User: My target is a DUF4488 domain-containing protein from Gammaproteobacteria: MKRLTKITLIGIFILSANAFANPFSGTWKLVAGEYINHEGVLVNYQDLNLSSIKVITNRYFSFVSMSGDKFWSSGTGKFSYTNDEYIEVPIYTSYKTASGKTYTFSYQLLGDIWHNARWENGLRVEYETWQRIE

The starting binder is a nanobody: QVQLVESGGGLVQAGGSLRLSCAASGFTDSIQAMAWFRRAPGKEREFVAAINSINGNTFYTDSVKGRFTISRDHAKNTVSLQMNSLRPEDTAVYYCAARVEYYGPAPRFDYWGQGTRVTVSA

Computed backbone of the complex, before any changes:
């Protein structure tokens, strides 16, 4: 019996979506966001009725954010990561960015849940939660 | 050096109107969004209205839609909140907020004023 088993394994392996996958690869929906202003007051921007989808490929990110039915912002660029940091470099945005600015976050990636945090002087000043939908 | 200064608060009867204003000074970069938040007695600070300074889009929490209007004067670096048909539930300290680096999916307001008190009597 050496018939179709090899063909099936090849077929299954070819259909794997992981050939270029990194742990952030996929389509993500924003489910929560908060930041702490300079007075130490927590601000939850879910109150802005914000919806966002972010797509991550091998080297690029792209997102669109809406508040209700109205366009809020969008951005596309390159991303990279280390064991400790998730880093975005915007290329095309609906808003002005500082020239050559990188945006660096610490992250926690737990399967289909992705937490991003930004730190200033040891204080967490920004926190985002994303859920993978693909 | 960066300052946001609110004005226009006060005491008003239900059904009345107030116009809040916020002057921005000391910013070296362009302000990309401005907003109003409020804190009612015993409650957390909540979003009221925002304006995206780049595309002019305005955003409102549901409880103020149709009653409040946010606007911005780029030449004066001011934002205003026209508040009509005021209700006792609108009683709060109102805070102006600004964003100079508008990055990412959510607007992040890093600069805040000290607040102006609005009291709406029954």
């Amino acid at each position: 019996m050496k018939r179709l088993t090899k063909i099936t394994l090849i077929g299954i392996f070819i259909l794997s979506a992981n050939a270029f996958a990194n742990p952030f690869s996929g389509t993500w929906k924003l489910v929560a966001g908060e930041y702490i202003n300079h007075e130490g007051v927590l601000v939850n921007y879910q109150d802005l009725n914000l919806s966002s989808i972010k797509v991550i490929t091998n080297r690029y990110f792209s997102f669109v954010s809406m508040s209700g039915d109205k366009f809020w912002s969008s951005g596309t660029g390159k991303f990279s990561y280390t064991n400790d940091e998730y880093i975005e470099v915007p290329i095309y945005t609906s808003y002005k960015t500082a020239s050559g600015k990188t945006y660096t976050f610490s992250y926690q990636l737990l399967g289909d849940i992705w937490h991003n945090a930004r730190w200033e002087n040891g204080l967490r000043v920004e926190y985002e939660t994303w859920q993978r939908i693909e | 050096q960066v300052q946001l200064v609110e004005s226009g608060g006060g005491l008003v009867q239900a059904g009345g109107s107030l116009r809040l204003s916020c002057a921005a000074s000391g910013f070296t970069d362009s302000i990309q969004a401005m907003a109003w938040f409020r804190r009612a007695p015993g409650k957390e600070r909540e979003f009221v209205a925002a304006i995206n300074s780049i595309n002019g889009n305005t955003f409102y929490t549901d409880s103020v839609k149709g009653r409040f209007t946010i606007s911005r004067d780029h030449a004066k670096n001011t934002v205003s909140l026209q508040m009509n048909s005021l209700r006792p539930e609108d009683t709060a300290v109102y805070y102006c907020a600004a964003r100079v680096e508008y990055y990412g999916p959510a607007p992040r307001f890093d600069y805040w004023g000290q607040g102006t008190r609005v009291t709406v009597s029954a």

How does it sit on the target?

Advisor: Numbering each chain sequentially, CDR3 lays P105, A106 and P107 against a largely hydrophobic surface that includes target L30, Y45, L48, W72 and W130. CDR2 also gathers around target W72, while framework F37, R45 and W112 cover target V41 and V43. All structures and binding effects here are computed, not measured.

User: In CDR2, A50 rests on target W72 and T58 grazes target K70. Say whether A50Y/T58N raises binding.

Advisor: It doesn't; predicted binding falls sharply. The mutant has no reliable placement. Tyrosine may crowd target W72, but the two substitutions aren't tested separately.

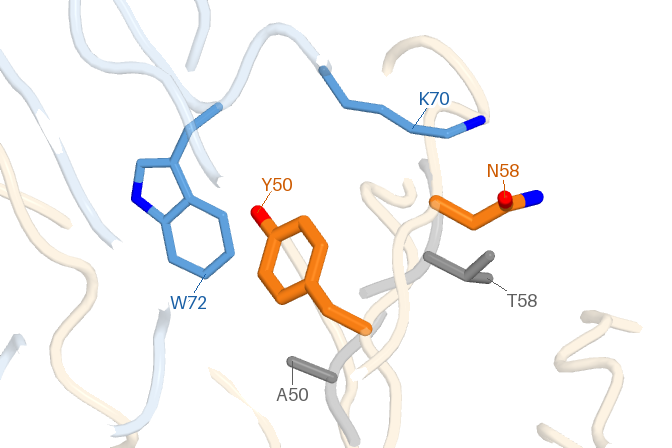
A50Y/T58N beside target K70 and W72, with old side chains gray, new ones orange and target residues blue. Dashes in these pictures mark polar contacts in a single prediction; the text counts only contacts that most of the models share.

User: In CDR3, P105 touches target L30, E128 and W130, and P107 touches target L48 and W72. Does P105S/P107K reduce binding?

Advisor: Yes, the predicted loss is large, and the binding mode is uncertain. Replacing both prolines with polar residues may cost loop rigidity and hydrophobic contact.

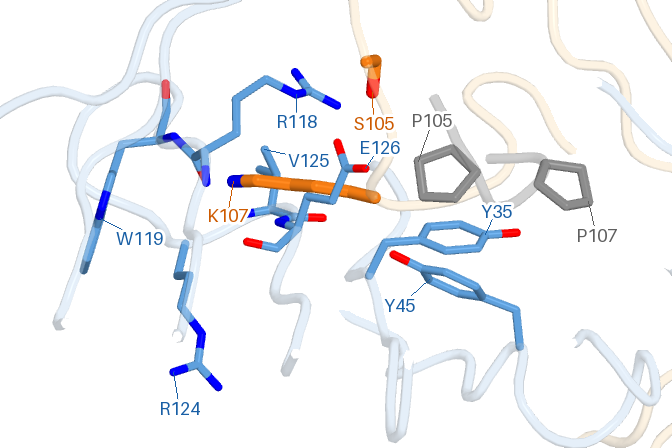
P105S/P107K laid onto the parent's pose, with target Y35, Y45, R118 and E126.

User: The backbone of CDR3 F109 hydrogen-bonds to target Y35. Does F109I weaken or strengthen the association?

Advisor: It is predicted to weaken it, leaving no dependable pose. Isoleucine has the same backbone groups, so the aromatic ring may help position the loop.

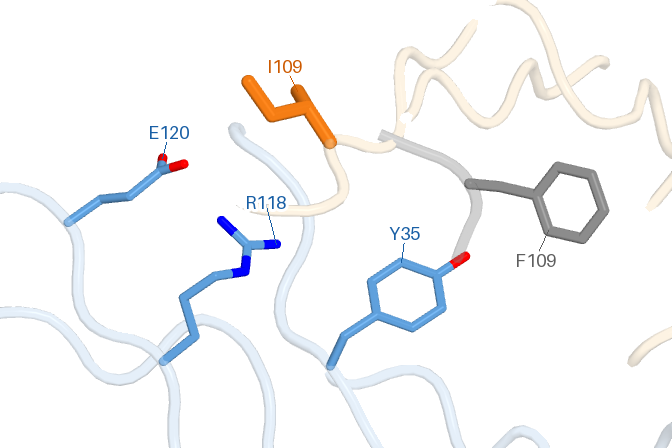
F109I laid onto the parent's pose, with target Y35, R118 and E120.

User: CDR1 D29 has no steady contact, and CDR3 A106 touches target Y45. I'm worried D29S/A106V might wreck binding. Should I be?

Advisor: No, it is expected to enhance it. Binder V106 reaches target L30 as well as Y45, while S29 stays free. Elsewhere, binder N52 gains a hydrogen bond to target Y95, and binder Y102 loses one to target W72. Valine may fill the hydrophobic space better, though its effect isn't isolated. Both substitutions enter the parent sequence.

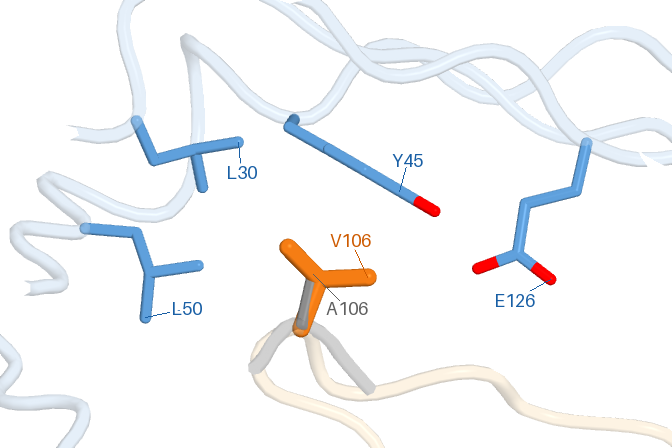
A106V among target L30, Y45, L50 and E126.

User: Binder V106 now meets target L30 and Y45, and P107 meets target L48, L50 and W72. Is V106A/P107R expected to keep, gain or lose binding?

Advisor: It is expected to lose a great deal, and its contacts can't be assigned. It undoes the valine and puts a long, charged side chain at a hydrophobic site; either could contribute.

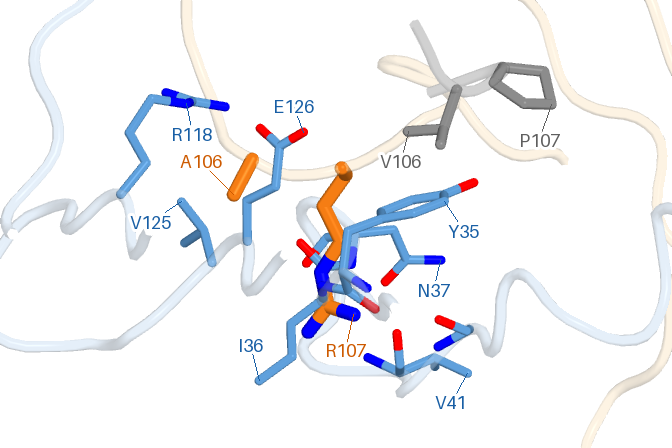
V106A/P107R laid onto the parent's pose, with target Y35, V43, R118 and E126.

User: Say whether V106F, at that same spot by target L30 and Y45, raises binding.

Advisor: It doesn't; computed binding drops, with no trustworthy pose. Valine may be about as large as this space allows.

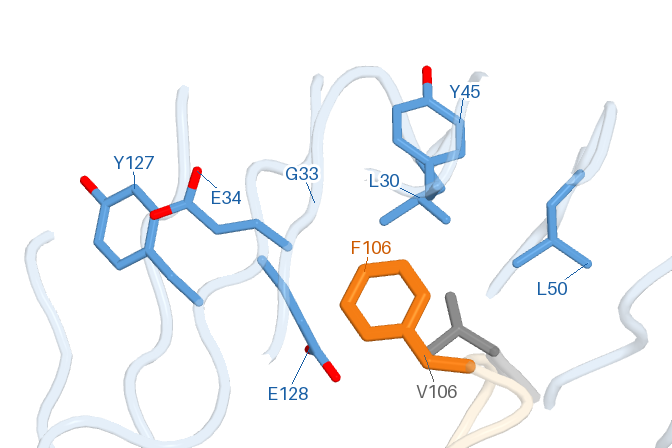
V106F near target L30, Y45, L50 and E128.

User: CDR3 Y103 touches target F61, F63, P90 and Y103, among others, and hydrogen-bonds to target E88. Binder Y111 has no steady partner. Does Y103S/Y111W reduce binding?

Advisor: Yes, in the prediction. Binder S103 still touches target Y103 and bonds to target E126, while binder W111 and D110 meet target H38. These gains may not repay the lost aromatic packing, though neither substitution is tested alone.

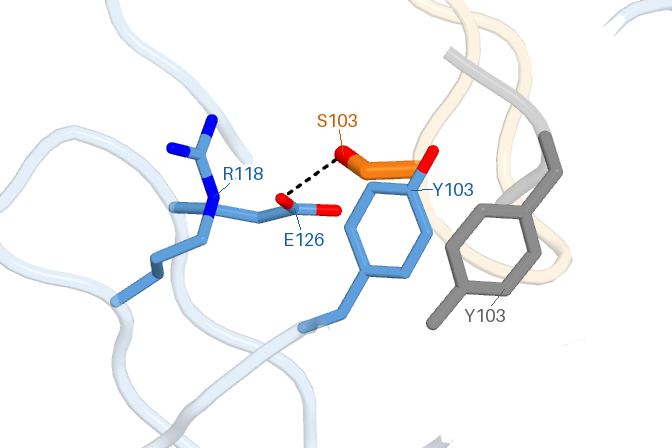
Y103S with target Y103, R118 and E126, the parent laid onto the mutant's pose.

User: CDR3 R108 lies against target Y35, near the positive charge of target R118. Does R108K weaken or strengthen the association?

Advisor: It weakens the modelled association, and the pose is unresolved. Lysine may keep the repulsion while losing arginine's flat packing surface.

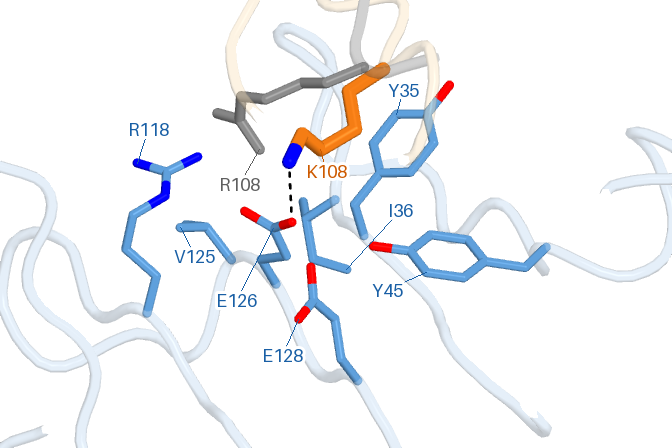
R108K near target Y35, R118 and E126.

User: CDR2 N57 hydrogen-bonds to the backbone of target F71. CDR3 Y102 touches target Y103 and bonds to target E126. Should I worry that N57S/Y102F might wreck binding?

Advisor: Yes, binding is predicted to worsen greatly, with no clear docking arrangement. Serine is shorter and phenylalanine lacks the hydroxyl, so both hydrogen bonds may be lost.

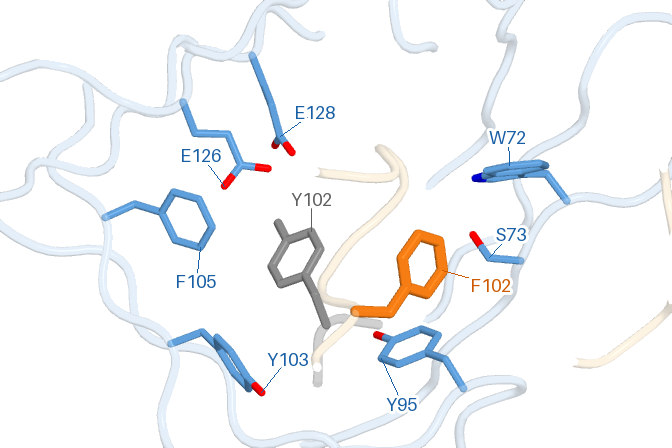
Y102F near target W72, Y95, Y103 and E126.

User: CDR3 R99 leans on target Y95. Is R99L expected to keep, gain or lose binding?

Advisor: A gain is expected, and R99L joins the parent sequence. Leucine makes no steady target contact itself, but binder A33, Y103 and D110 now touch target W72, R118 and H38, respectively. A few contacts lapse, including an unfavorable approach of binder E46 to target D47. The benefit is probably indirect, through how the loop settles.

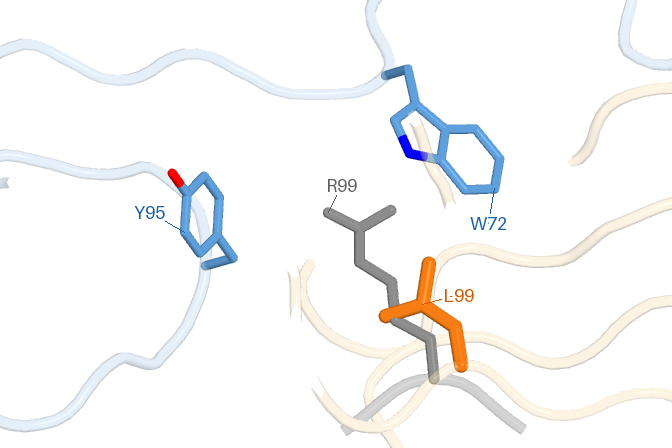
R99L with target W72 and Y95.

User: CDR2 N55 only brushes target F71 and W72. Say whether N55F raises binding.

Advisor: It doesn't; it lowers predicted binding. The new ring contacts target F71 and S94, and binder I54 reaches target Y95, so the contacts don't explain the loss.

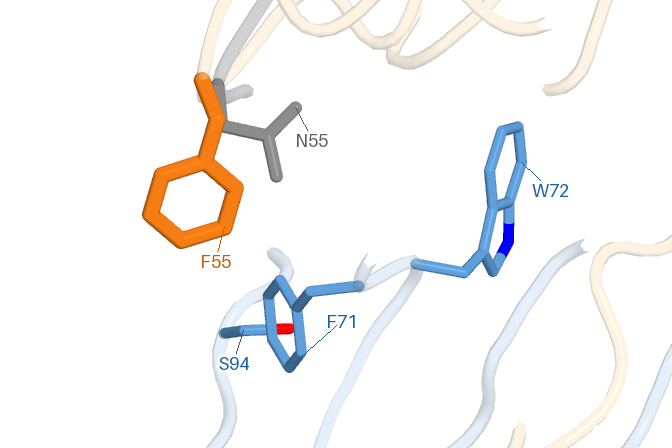
N55F beside target F71, W72 and S94.

User: Binder P107 sits on target L50 and W72. Binder F109 also touches that tryptophan and bonds to target Y35. Does P107A/F109Y reduce binding?

Advisor: Yes, the computed drop is large. Binder A107 keeps target W72 but loses L50, while binder Y109 keeps its backbone bond but trades target W72 for L48. Looser packing across this patch may be responsible, through either substitution or both.

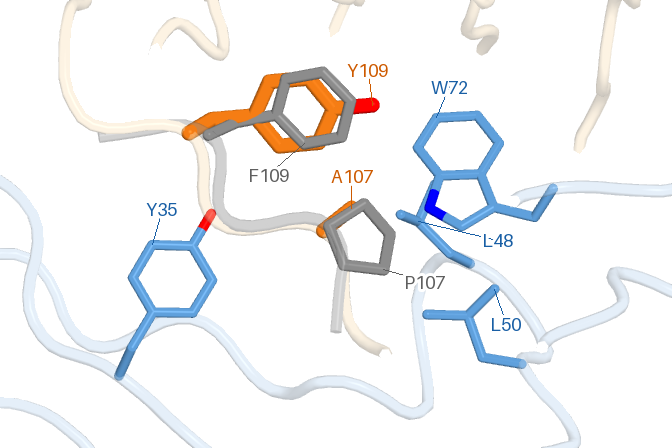
P107A/F109Y with target Y35, L48, L50 and W72.

User: CDR3 E101 forms a salt bridge with target K101. Binder R108 forms another with target E126 and touches target Y35 and R118. Does E101M/R108W weaken or strengthen the association?

Advisor: It is predicted to weaken it severely. Neither new residue holds a contact, the binder shifts, and its F109 and D110 lose their links to target Y35 and H38. Losing both salt bridges while adding bulk may dislodge the loop.

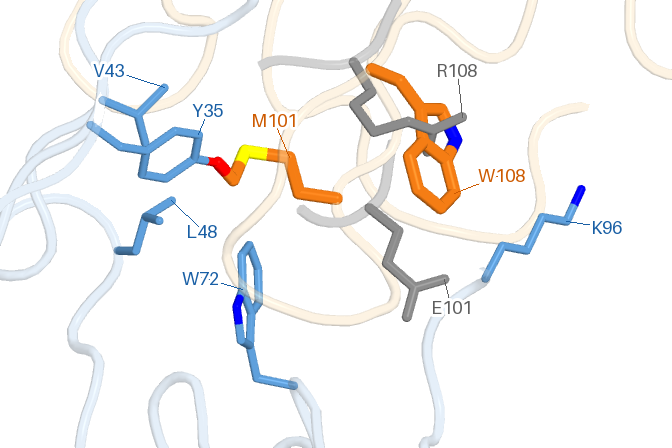
E101M/R108W with target Y35, L48, W72 and K96, the parent laid onto the mutant's pose.

User: CDR2 I54 skims target S94 and K96. Binder Y102 bonds to target W72 and lies against it and target Y95. Might I54W/Y102E wreck binding?

Advisor: No, predicted binding is about the same, so the parent sequence stays. Binder W54 bonds to the backbone of target W72 and spreads over target W72, S73, S94 and Y95, while binder E102 retains only target Y95. Gains and losses may cancel.

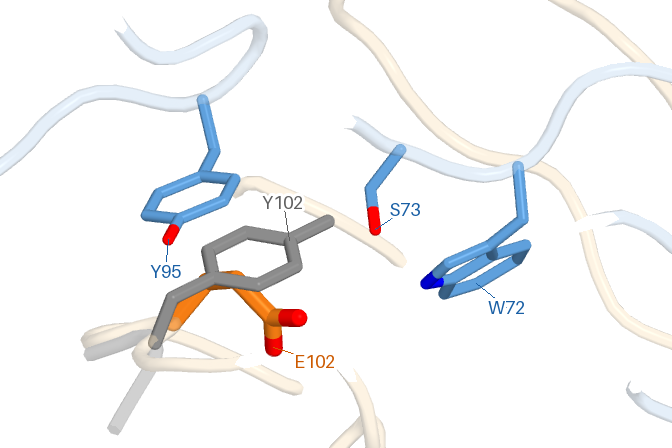
Y102E beside target W72, S73 and Y95.

User: Binder R108 still touches target Y35, E126 and R118, and CDR3 Y111 now touches target H38. Is R108V/Y111D expected to keep, gain or lose binding?

Advisor: It is expected to gain, and both substitutions are carried forward. Binder V108 keeps target Y35, D111 hydrogen-bonds to target H38, and framework F37 and W112 pick up target V43 and V41. Removing the positive charge near target R118 without adding bulk may outweigh the lost salt bridge, but the aspartate could matter as much.

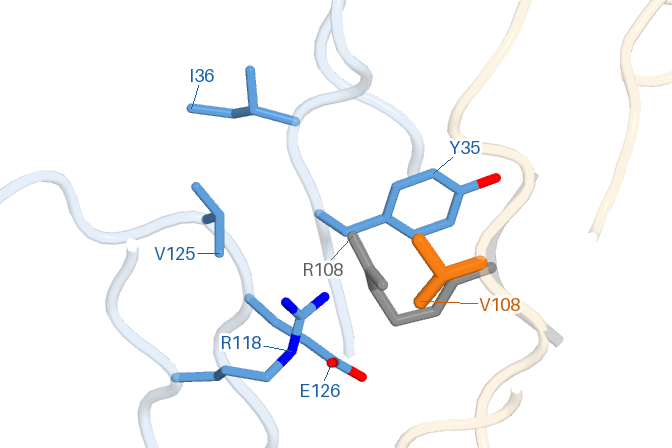
R108V near target Y35, R118 and E126.

User: Which design is best overall?

Advisor: D29S/R99L/A106V/R108V/Y111D has a confidently modelled interface and is predicted to bind far better than the start: QVQLVESGGGLVQAGGSLRLSCAASGFTSSIQAMAWFRRAPGKEREFVAAINSINGNTFYTDSVKGRFTISRDHAKNTVSLQMNSLRPEDTAVYYCAALVEYYGPVPVFDDWGQGTRVTVSA

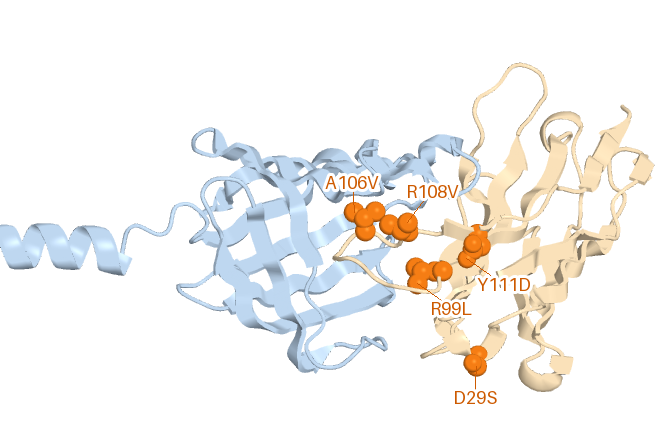
The final complex, with the target pale blue, the binder pale orange and the substituted side chains as orange spheres.

User: What does this target want from a binder?

Advisor: The predictions favor a compact hydrophobic CDR3 stretch: P105 against target F63 and W130, V106 against target L50, P107 across target L48, L50 and W72, and V108 on target Y35. They also favor aromatic residues at binder 103 and 109, and leucine over arginine at 99. Binder A33, A50 and F59 surround target W72, while the framework covers target V41 and V43.

The favored polar links join binder N52 and N57 to the target backbone, E101 to target K101, and D110 and D111 to target H38.

The predictions argue against replacing the prolines, placing large aromatics at binder 50, 55, 106 or 108, or using lysine at 108. The warnings about the prolines and about aromatics at 50 and 108 are less certain, because they rest on paired substitutions.